Swapping residues in a minibinder against a Clostridium hydrogenase maturation protease

The target protease sequence: MDIKVVGIGNRIMKDDSIGIKVLEELQEDLNNLKTQVIIGETDIEYTLNCINPGDYVIIVDSSFLGINPGEVCTFDLGKLKEFNHKGYSMHQMSLVKILSCFPTDNIKGSLITVEAGEIDFGLELSEELSKDFQQIKMKVLDEIKLKVEEVS

The starting 89-residue binder: MEKRIKIRQVAQNIIDALFYLNIKNKNKKIEKYLKAAYDILMSDDSEKSMKKLVKIIKKIYKDSPEFREIFLSLDDEDVEEFIKWVLEE

Modelled complex:
């Protein structure tokens, strides 16, 4: 069983890039955990081509749940089918497509989210997430370590 | 083939961002263009499909002040190259 850690988000949309930026800084740590890092951005078809049947998939993305910006949450990937499908963006709509490519009773994975402070055009994280970036990065790494331990 | 993959990725990021902007502005004409662009991106990456996508993005550029402002405000080489290519087509 291979473990794939996937960064989803949009580089040109401020805090919607948080999952990508965190994983880019964690690549060495994740290689040491013997996980494969996939930077999918908004390209769900590229991302699907990097994932094989039987893989355990950890998706790292932003969220807009109404909690404190920078807060890290972890969800079971199999329960995401029950999420509201109203897409804010193309990659939100495409996430439903990626979930439908796995058998519903065999979806193995987790979603780790980082709550966005600002989602708008821009290359830089919001001041809120930039200030706390190292703490956010370490929390995401800790969640990934927990999942790697659980499935190993 | 690497250039084609990069163009696709940039196009997807741009369309994704414009979906978000259009949710805020609720422009139904732009929404139709964006849905058509999304359908093309999800179908294939053939040269014919990419040419259709370019025409749609050009229409969005002409009809959306927000898209034009994004082009002017982003200092991203891949985005700048993509938009220049779209406008020259």
């Amino acid at each position: 069983m291979d473990i794939k850690v996937v960064g989803i988000g949009n580089r040109i949309m401020k805090d919607d890039s948080i999952g990508i930026k965190v994983l880019e800084e964690l690549q060495e740590d994740l290689n040491n955990l013997k996980t494969q890092v996939i930077i999918g951005e908004t390209d769900i078809e590229y991302t699907l081509n990097c994932i094989n049947p039987g893989d355990y998939v950890i998706i790292v993305d932003s969220s807009f749940l109404g909690i404190n910006p920078g807060e890290v949450c972890t969800f079971d990937l199999g329960k995401l089918k029950e999420f509201n499908h109203k897409g804010y963006s193309m990659h939100q709509m495409s996430l439903v497509k990626i979930l439908s490519c796995f058998p519903t009773d065999n979806i193995k994975g987790s979603l780790i989210t980082v709550e966005a402070g600002e989602i708008d055009f821009g290359l830089e994280l919001s001041e809120e997430l930039s200030k706390d970036f190292q703490q956010i990065k370490m929390k995401v790494l800790d969640e990934i370590k927990l999942k790697v331990e659980e499935v190993s | 083939m690497e250039k084609r993959i990069k163009i696709r990725q940039v196009a997807q990021n741009i369309i994704d961002a414009l979906f978000y902007l259009n949710i805020k502005n609720k422009n139904k004409k732009i929404e139709k263009y964006l849905k058509a662009a999304y359908d093309i991106l999800m179908s294939d990456d053939s040269e014919k499909s990419m040419k259709k996508l370019v025409k749609i993005i050009k229409k969005i550029y002409k009809d959306s002040p927000e898209f034009r402002e994004i082009f002017l405000s982003l200092d991203d080489e891949d985005v700048e190259e993509f938009i220049k290519w779209v406008l020259e087509e």

The site is made largely of target loops. It offers hydrophobic side chains (Ile12, Met13, Met90, Phe121, Leu123), polar ones (Asn10, Thr42, His91) and acidic ones (Asp16, Asp43, Glu45, Asp120). The binder's first helix lies across it, joined by residues from the second and fourth helices and a later loop. Every structure and binding effect here is computed, and none is measured. Each mutant is built on, and compared with, the best design so far.

Mutant 1 is I23P/L41E. Binder Ile23, in the first helix, grazes target Tyr88, and binder Leu41, in the second, grazes target Met90. What is the expected binding outcome?

Result: Probably diminished binding, so the starting design stays. No reliable bound arrangement emerges. Proline may disrupt the main binding helix, and glutamate may be unwelcome in hydrophobic surroundings, but their effects cannot be separated.

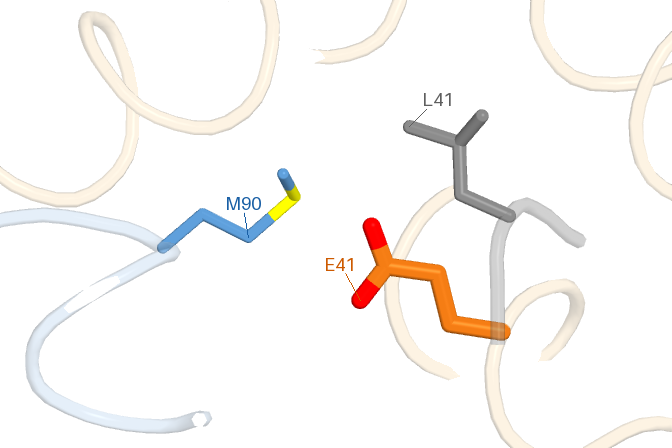
L41E near target Met90, laid onto the earlier design's pose, with the old side chain gray, the new one orange and target residues blue. Each close-up shows one of several predicted models, with close polar atoms joined by dashes; the text goes by what most predictions agree on, which may be fewer bonds.

Mutant 2 is D16Y/L21M, both in the first helix. Binder Asp16 hydrogen-bonds to target Asn10, His91 and the Met90 backbone, close to the like charge of target Asp16. Binder Leu21 rests on target Phe121. Does predicted binding survive intact?

Result: Yes, it is about the same, and the swaps are not kept. Tyr16 lies against target Thr42 and Met90, while Met21 reaches target Met13 as well as Phe121. Added packing and relief from charge repulsion may offset the lost hydrogen bonds.

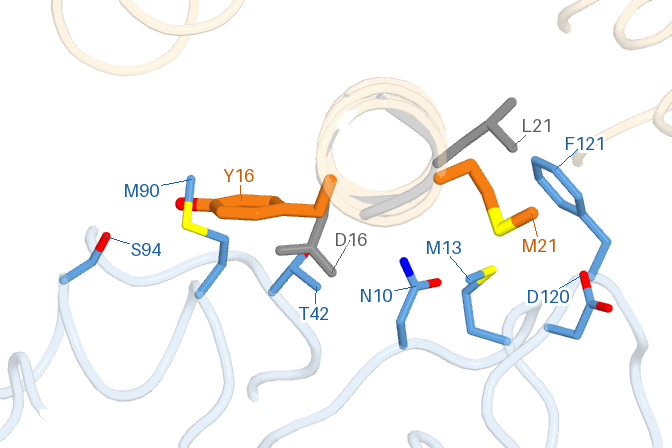
D16Y/L21M with target Asn10, Met13, Thr42, Met90 and Phe121.

Mutant 3 is A17G/Y38F. Binder Ala17, in the first helix, sits against target Ile12, Met13 and Phe121. Binder Tyr38, in the second, touches target Met90 and hydrogen-bonds to target Ser94. What do these swaps do to predicted binding?

Result: They strengthen it, and both are carried forward. Gly17 only brushes the target, and Phe38 keeps Met90 but gives up the hydrogen bond. Binder Leu18 now meets target Phe121, while binder Arg8 loses its salt bridge to target Glu45. Removing a methyl group may let the helix settle closer, though either swap could be responsible.

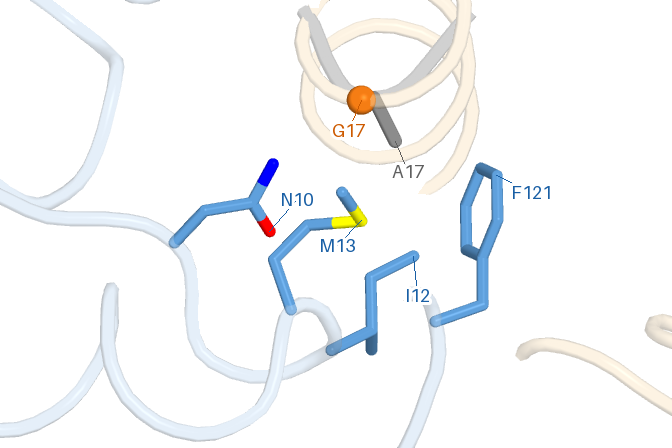
A17G with target Asn10, Ile12, Met13 and Phe121.

Mutant 4 is L18W/D76F. Binder Leu18, in the first helix, touches target Phe121, and binder Asp76, in a loop, touches target Leu123. Is predicted binding diminished?

Result: Yes, greatly, and the mutant is dropped. The binder has no dependable placement on the target. Tryptophan may be too bulky beside Phe121, although the phenylalanine could also contribute.

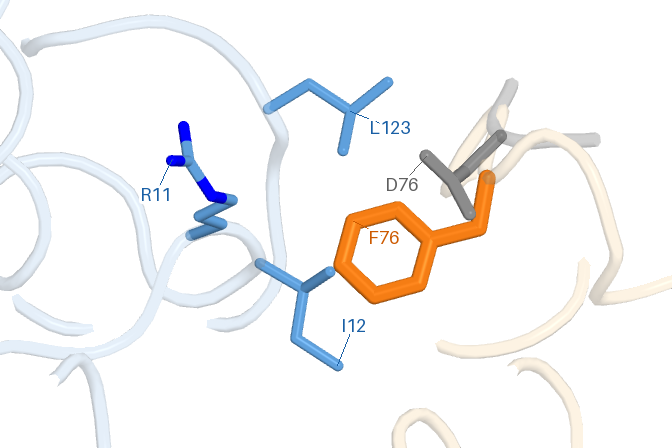
D76F, laid onto the earlier design's pose, with target Arg11, Ile12 and Leu123.

Mutant 5 is D16E/I70L. Binder Asp16 makes its hydrogen bonds around target Asn10 and His91, and binder Ile70, in the fourth helix, leans on target Phe121. How does the modelled interaction respond?

Result: It loosens, and neither swap is kept. Glu16 still bonds to the target His91 side chain but loses Asn10 and the backbone bonds, while Leu70 stays on Phe121. The longer acid may forfeit hydrogen bonds without escaping repulsion from target Asp16, though Leu70 may share the blame.

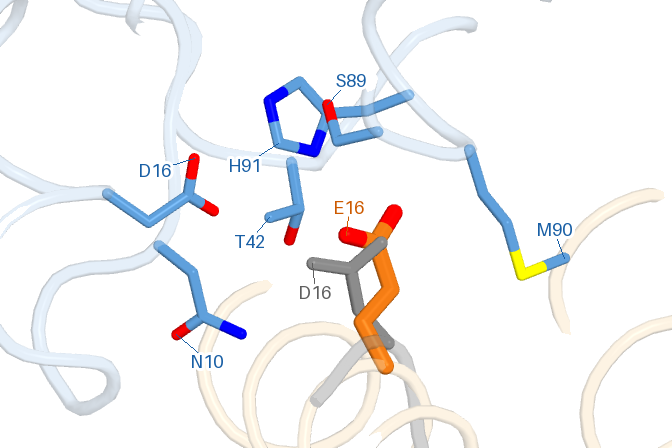
D16E with target Asn10, Asp16, Thr42, Met90 and His91.

Mutant 6 is L74N. Binder Leu74, in the loop after the fourth helix, nestles against target Gly122 and Leu123. Is this a predicted gain, loss or neutral change?

Result: A large loss, so leucine stays. No convincing complex is predicted. Asparagine is similar in size but polar, which suggests that this spot needs a hydrophobic side chain.

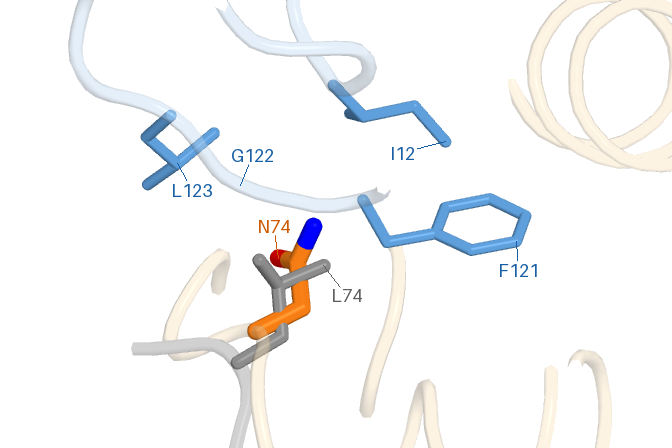
L74N with target Ile12, Phe121, Gly122 and Leu123.

Mutant 7 is G17M. Binder Gly17 lightly touches target Asn10, Met13 and Phe121. What outcome is expected for binding?

Result: Probably much weaker binding, and glycine stays. The binder no longer docks with confidence. Although methionine suits hydrophobic neighbors, the helix seems to pass too close to the target to leave it room.

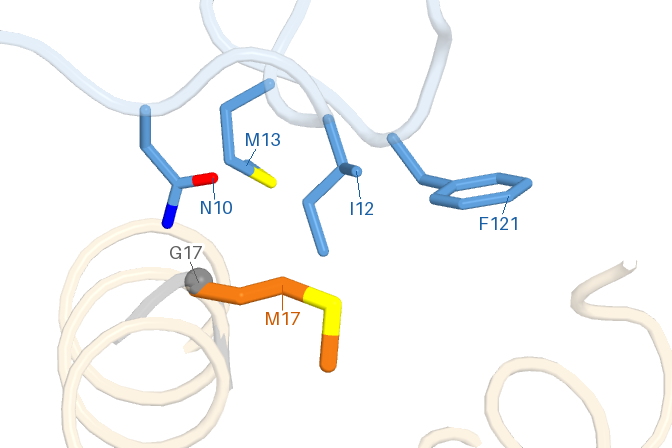
G17M with target Asn10, Ile12, Met13 and Phe121.

Mutant 8 is I70F. Binder Ile70 contacts the ring of target Phe121. Does modelled binding come through intact?

Result: No, it weakens, and the swap is dropped. Phe70 still touches Phe121, but binder Val79 loses target Ile12. The larger ring finds no new partner and may nudge neighboring residues out of place.

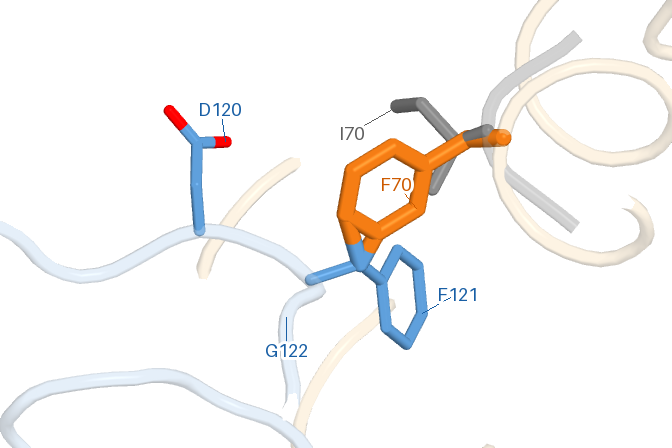
I70F with target Asp120, Phe121 and Gly122.

Mutant 9 is E89R. Glu89, at the binder's C-terminus, has no lasting contact with the target. What does this swap do to predicted binding?

Result: It strengthens binding and is carried forward. Arg89 also stays clear of the target, though binder Arg8 regains its salt bridge with target Glu45. A more positive binder may suit this acidic site, but no direct contact explains the gain.

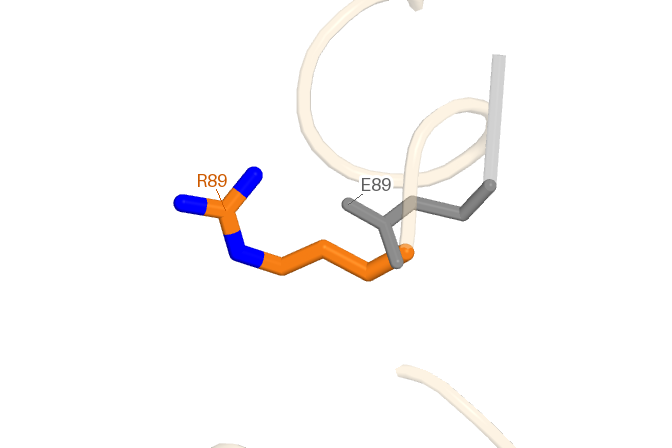
E89R, with no target residue near enough to be drawn.

Mutant 10 is I70K/F71V, both in the fourth helix. Binder Ile70 touches target Phe121, while binder Phe71 makes no consistent target contact. Is binding expected to diminish?

Result: No, it is enhanced, and both swaps join the best design so far. Lys70 keeps the Phe121 contact and adds a salt bridge to target Asp120, and Val71 now touches Phe121 too. Lysine plausibly fits because its hydrocarbon stem can cover the ring while its charged tip reaches the acid. Neither swap is tested alone.

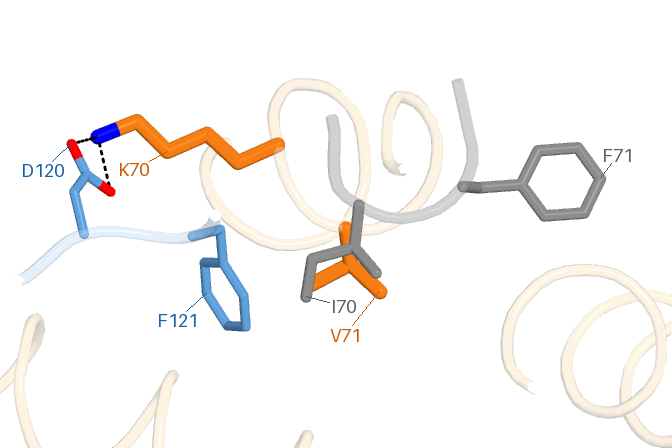
I70K/F71V with target Asp120 and Phe121.

Mutant 11 is N13L. Binder Asn13, in the first helix, touches target Asn10 and Ile12, hydrogen-bonding to Asn10 through the backbone and also to target Thr42. What happens to the modelled interaction?

Result: Nothing notable, and the swap is not kept. Leu13 retains the backbone bond and lies against target Arg11 and Thr42, while binder Asp76 and Asp78 form salt bridges with Arg11. These additions may balance the lost Thr42 hydrogen bond.

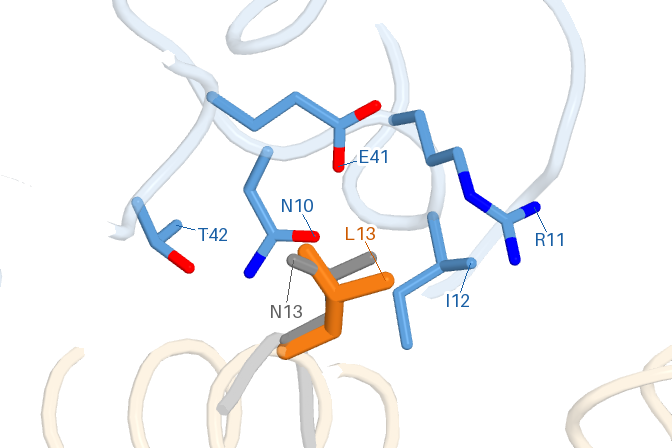
N13L with target Asn10, Arg11, Ile12, Glu41 and Thr42.

Mutant 12 is G17L/L21V. Binder Gly17 skims target Asn10, Met13 and Phe121, and binder Leu21, a helical turn away, presses on the latter two. Is the prediction a gain, a loss or neutral?

Result: A large loss, and both swaps are dropped. No trustworthy binding arrangement is found. As with methionine, crowding at position 17 is the likely cause, though the shorter Val21 may also cost packing.

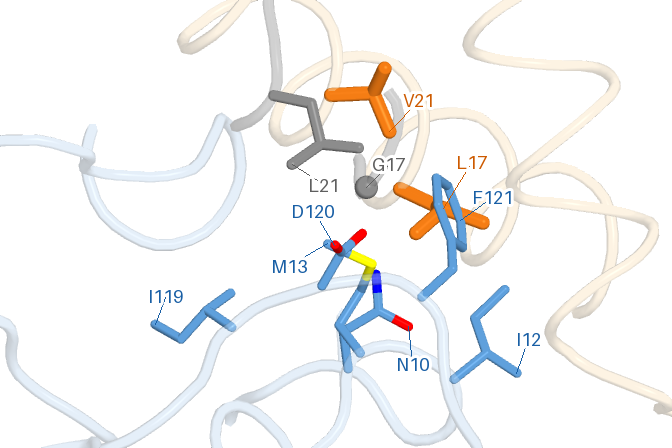
G17L/L21V, laid onto the earlier design's pose, with target Asn10, Ile12, Met13 and Phe121.

Mutant 13 is N13L/Y20K, both in the first helix. Binder Asn13 bonds to target Asn10 and Thr42, and binder Tyr20 lies on target Ser89 and Ile119. What is the expected effect on binding?

Result: Probably unchanged binding, so neither swap is kept. Leu13 makes the same contacts as it does alone. Lys20 trades the tyrosine's packing for a salt bridge with target Asp16, apparently an even exchange.

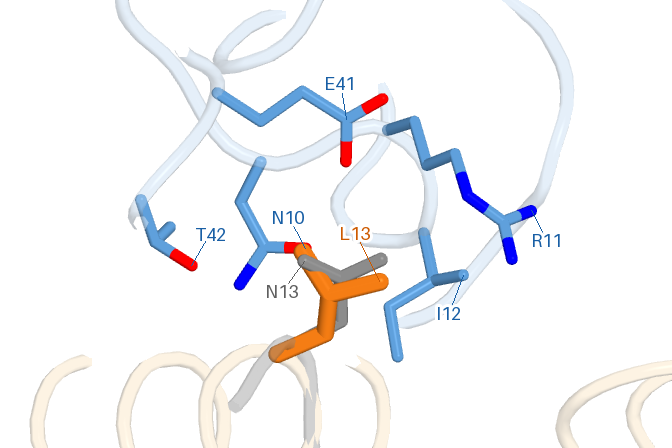
N13L with target Asn10, Arg11, Ile12, Glu41 and Thr42.

Mutant 14 is N13A/G17L. Binder Asn13 sits by target Asn10, Ile12 and Thr42, and binder Gly17 just reaches target Asn10, Met13 and Phe121. Does predicted binding hold up?

Result: No, it weakens sharply, and the mutant is dropped. The binder shifts, putting Ala13 against target Ile12, Met13 and Phe121, where Ala17 sits in the starting design. Leu17 touches Phe121, and binder Asp16 loses its bond to target Asn10. The helix appears to slide so that a small residue again fills the tight spot.

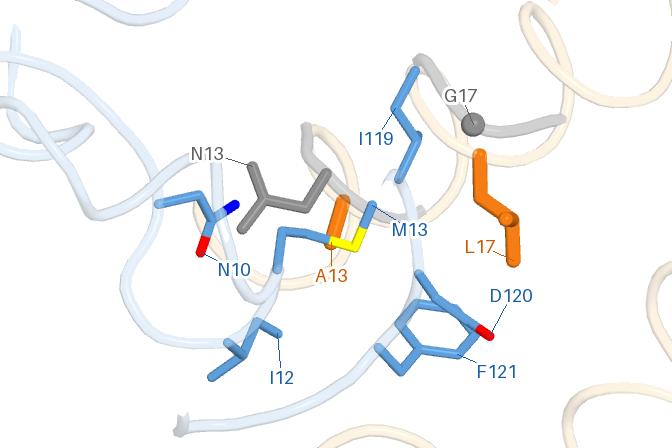
N13A/G17L, with the old binder laid onto the new pose, near target Asn10, Ile12, Met13 and Phe121.

Mutant 15 is Q12Y/D76Y. Binder Gln12, in the first helix, touches target Asp43, and binder Asp76 touches target Leu123. What do the swaps do to computed binding?

Result: Binding holds steady, and they are not kept. Tyr12 turns to target Thr42 and His91, and Tyr76 adds target Ile12, but binder Leu74 loses Leu123 and the Arg8 salt bridge disappears. Gains and losses may cancel. That an aromatic ring is tolerated at 76 points to Trp18 as the trouble in mutant 4.

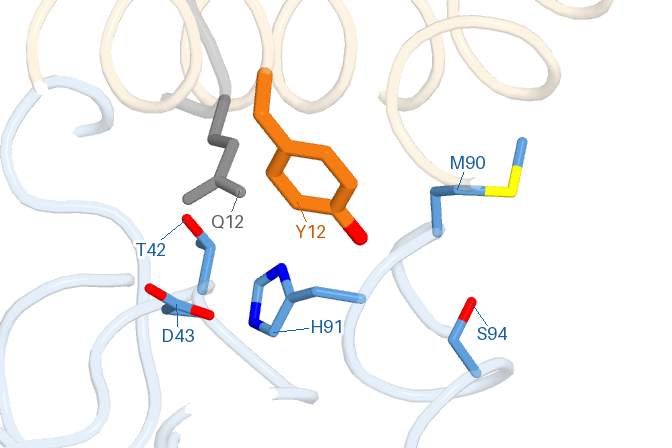
Q12Y with target Thr42, Asp43, Met90, His91 and Ser94.

Mutant 16 is V71I/D75F. Binder Val71 rests on target Phe121, and binder Asp75, in the loop, grazes target Leu123. Is modelled binding diminished?

Result: Yes, and both swaps are dropped. Ile71 keeps Phe121, Phe75 finds no stable partner, and binder Arg8 parts from target Glu45. Exposing a hydrophobic ring may be costly, but the contacts do not settle the cause.

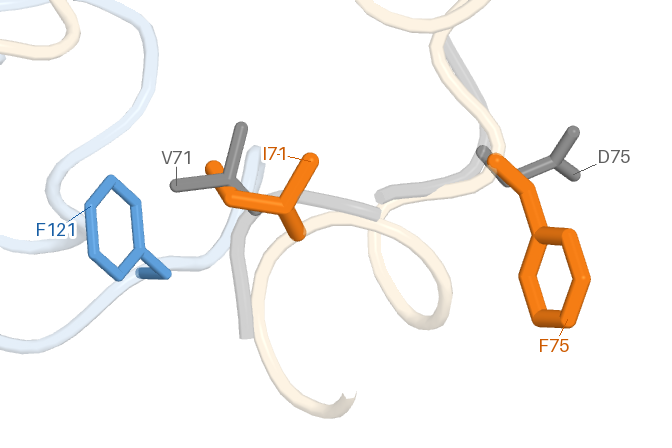
V71I/D75F with target Phe121.

Mutant 17 is Q12L/L18V. Binder Gln12 lies against target Asp43, and binder Leu18 against target Phe121. How does the predicted interaction fare?

Result: It holds about level, and the swaps are not kept. Leu12 touches target Thr42 and Asp43, and binder Gln9 gains a hydrogen bond to Thr42. Val18 hardly reaches Phe121, and binder Val71 loses it. Gains at one end of the site may compensate for thinner packing at the other.

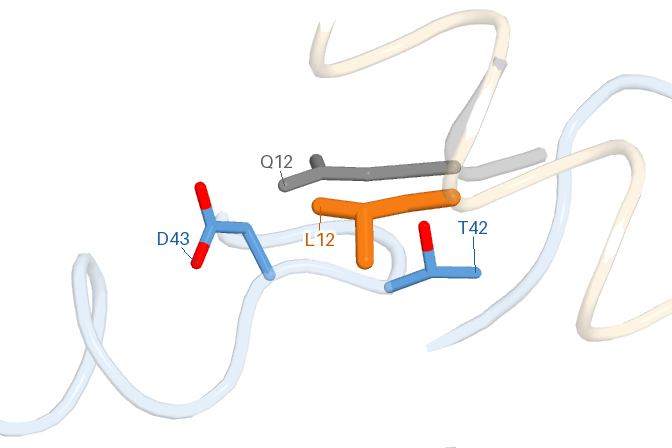
Q12L with target Thr42 and Asp43.

Mutant 18 is N13Q/Y20R. Binder Asn13 hydrogen-bonds to target Asn10 and Thr42, and binder Tyr20 covers target Ser89 and Ile119. Does the prediction show gain, loss or neutrality?

Result: Neutral, and neither swap is kept. Gln13 keeps the backbone bond but loses Thr42. Arg20 retains the tyrosine's partners and adds a salt bridge to target Asp16, plus hydrogen bonds to target Gln92 and the Gly87 backbone. The cost of desolvating and ordering arginine may absorb that benefit.

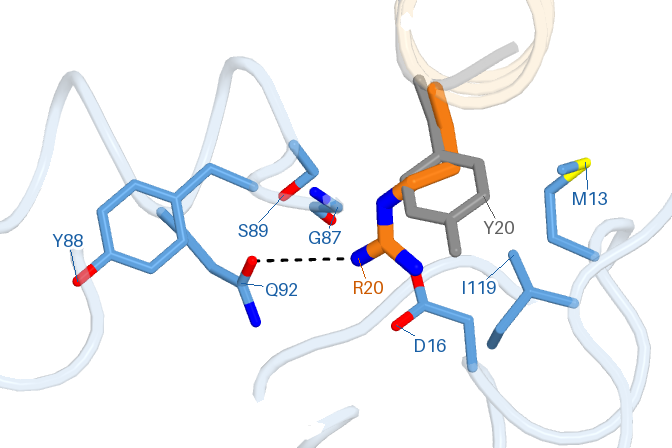
Y20R with target Met13, Asp16, Gly87, Ser89, Gln92 and Ile119.

The best design overall is mutant 10, which carries A17G/Y38F/I70K/F71V/E89R. Its modelled interface is confident, and it is predicted to bind far better than the starting design.

Its sequence: MEKRIKIRQVAQNIIDGLFYLNIKNKNKKIEKYLKAAFDILMSDDSEKSMKKLVKIIKKIYKDSPEFREKVLSLDDEDVEEFIKWVLER

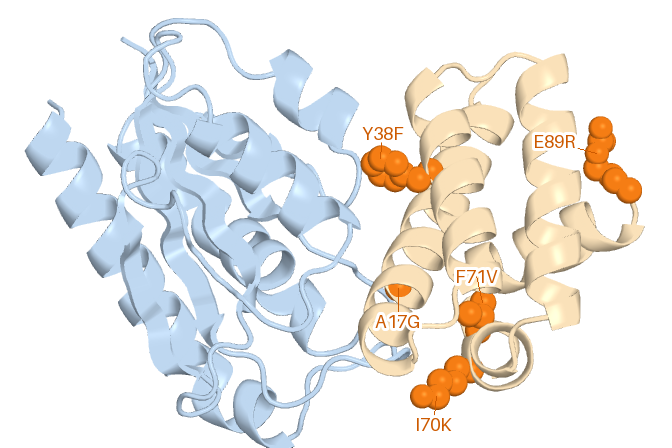
The final complex, with the target pale blue, the binder pale orange and side chains that differ from the start as orange spheres.

What does this target want from a binder? The predictions favor a close hydrophobic fit around target Ile12, Met13, Phe121 and Leu123. Binder position 17 should be tiny, with glycine in the best design, and position 74 should stay hydrophobic, as leucine is. Binder Leu18, Leu21, Lys70 and Val71 surround target Phe121, with the lysine also pairing with target Asp120. Binder Phe19 and Phe38 cover target Met90.

The polar contacts look more negotiable. Binder Asn13 and Asp16 supply hydrogen bonds around target Asn10, Thr42 and His91, yet some mutants replacing them, or residues 12, 20 and 76, are predicted to bind about as well. Arginine is favored over glutamate at binder position 89, for uncertain reasons.

The predictions argue most clearly against bulk at binder position 17, asparagine at 74 and phenylalanine at 70. On weaker evidence from paired swaps, they also disfavor tryptophan at 18, glutamate at 16 or 41, proline at 23 and phenylalanine at 75.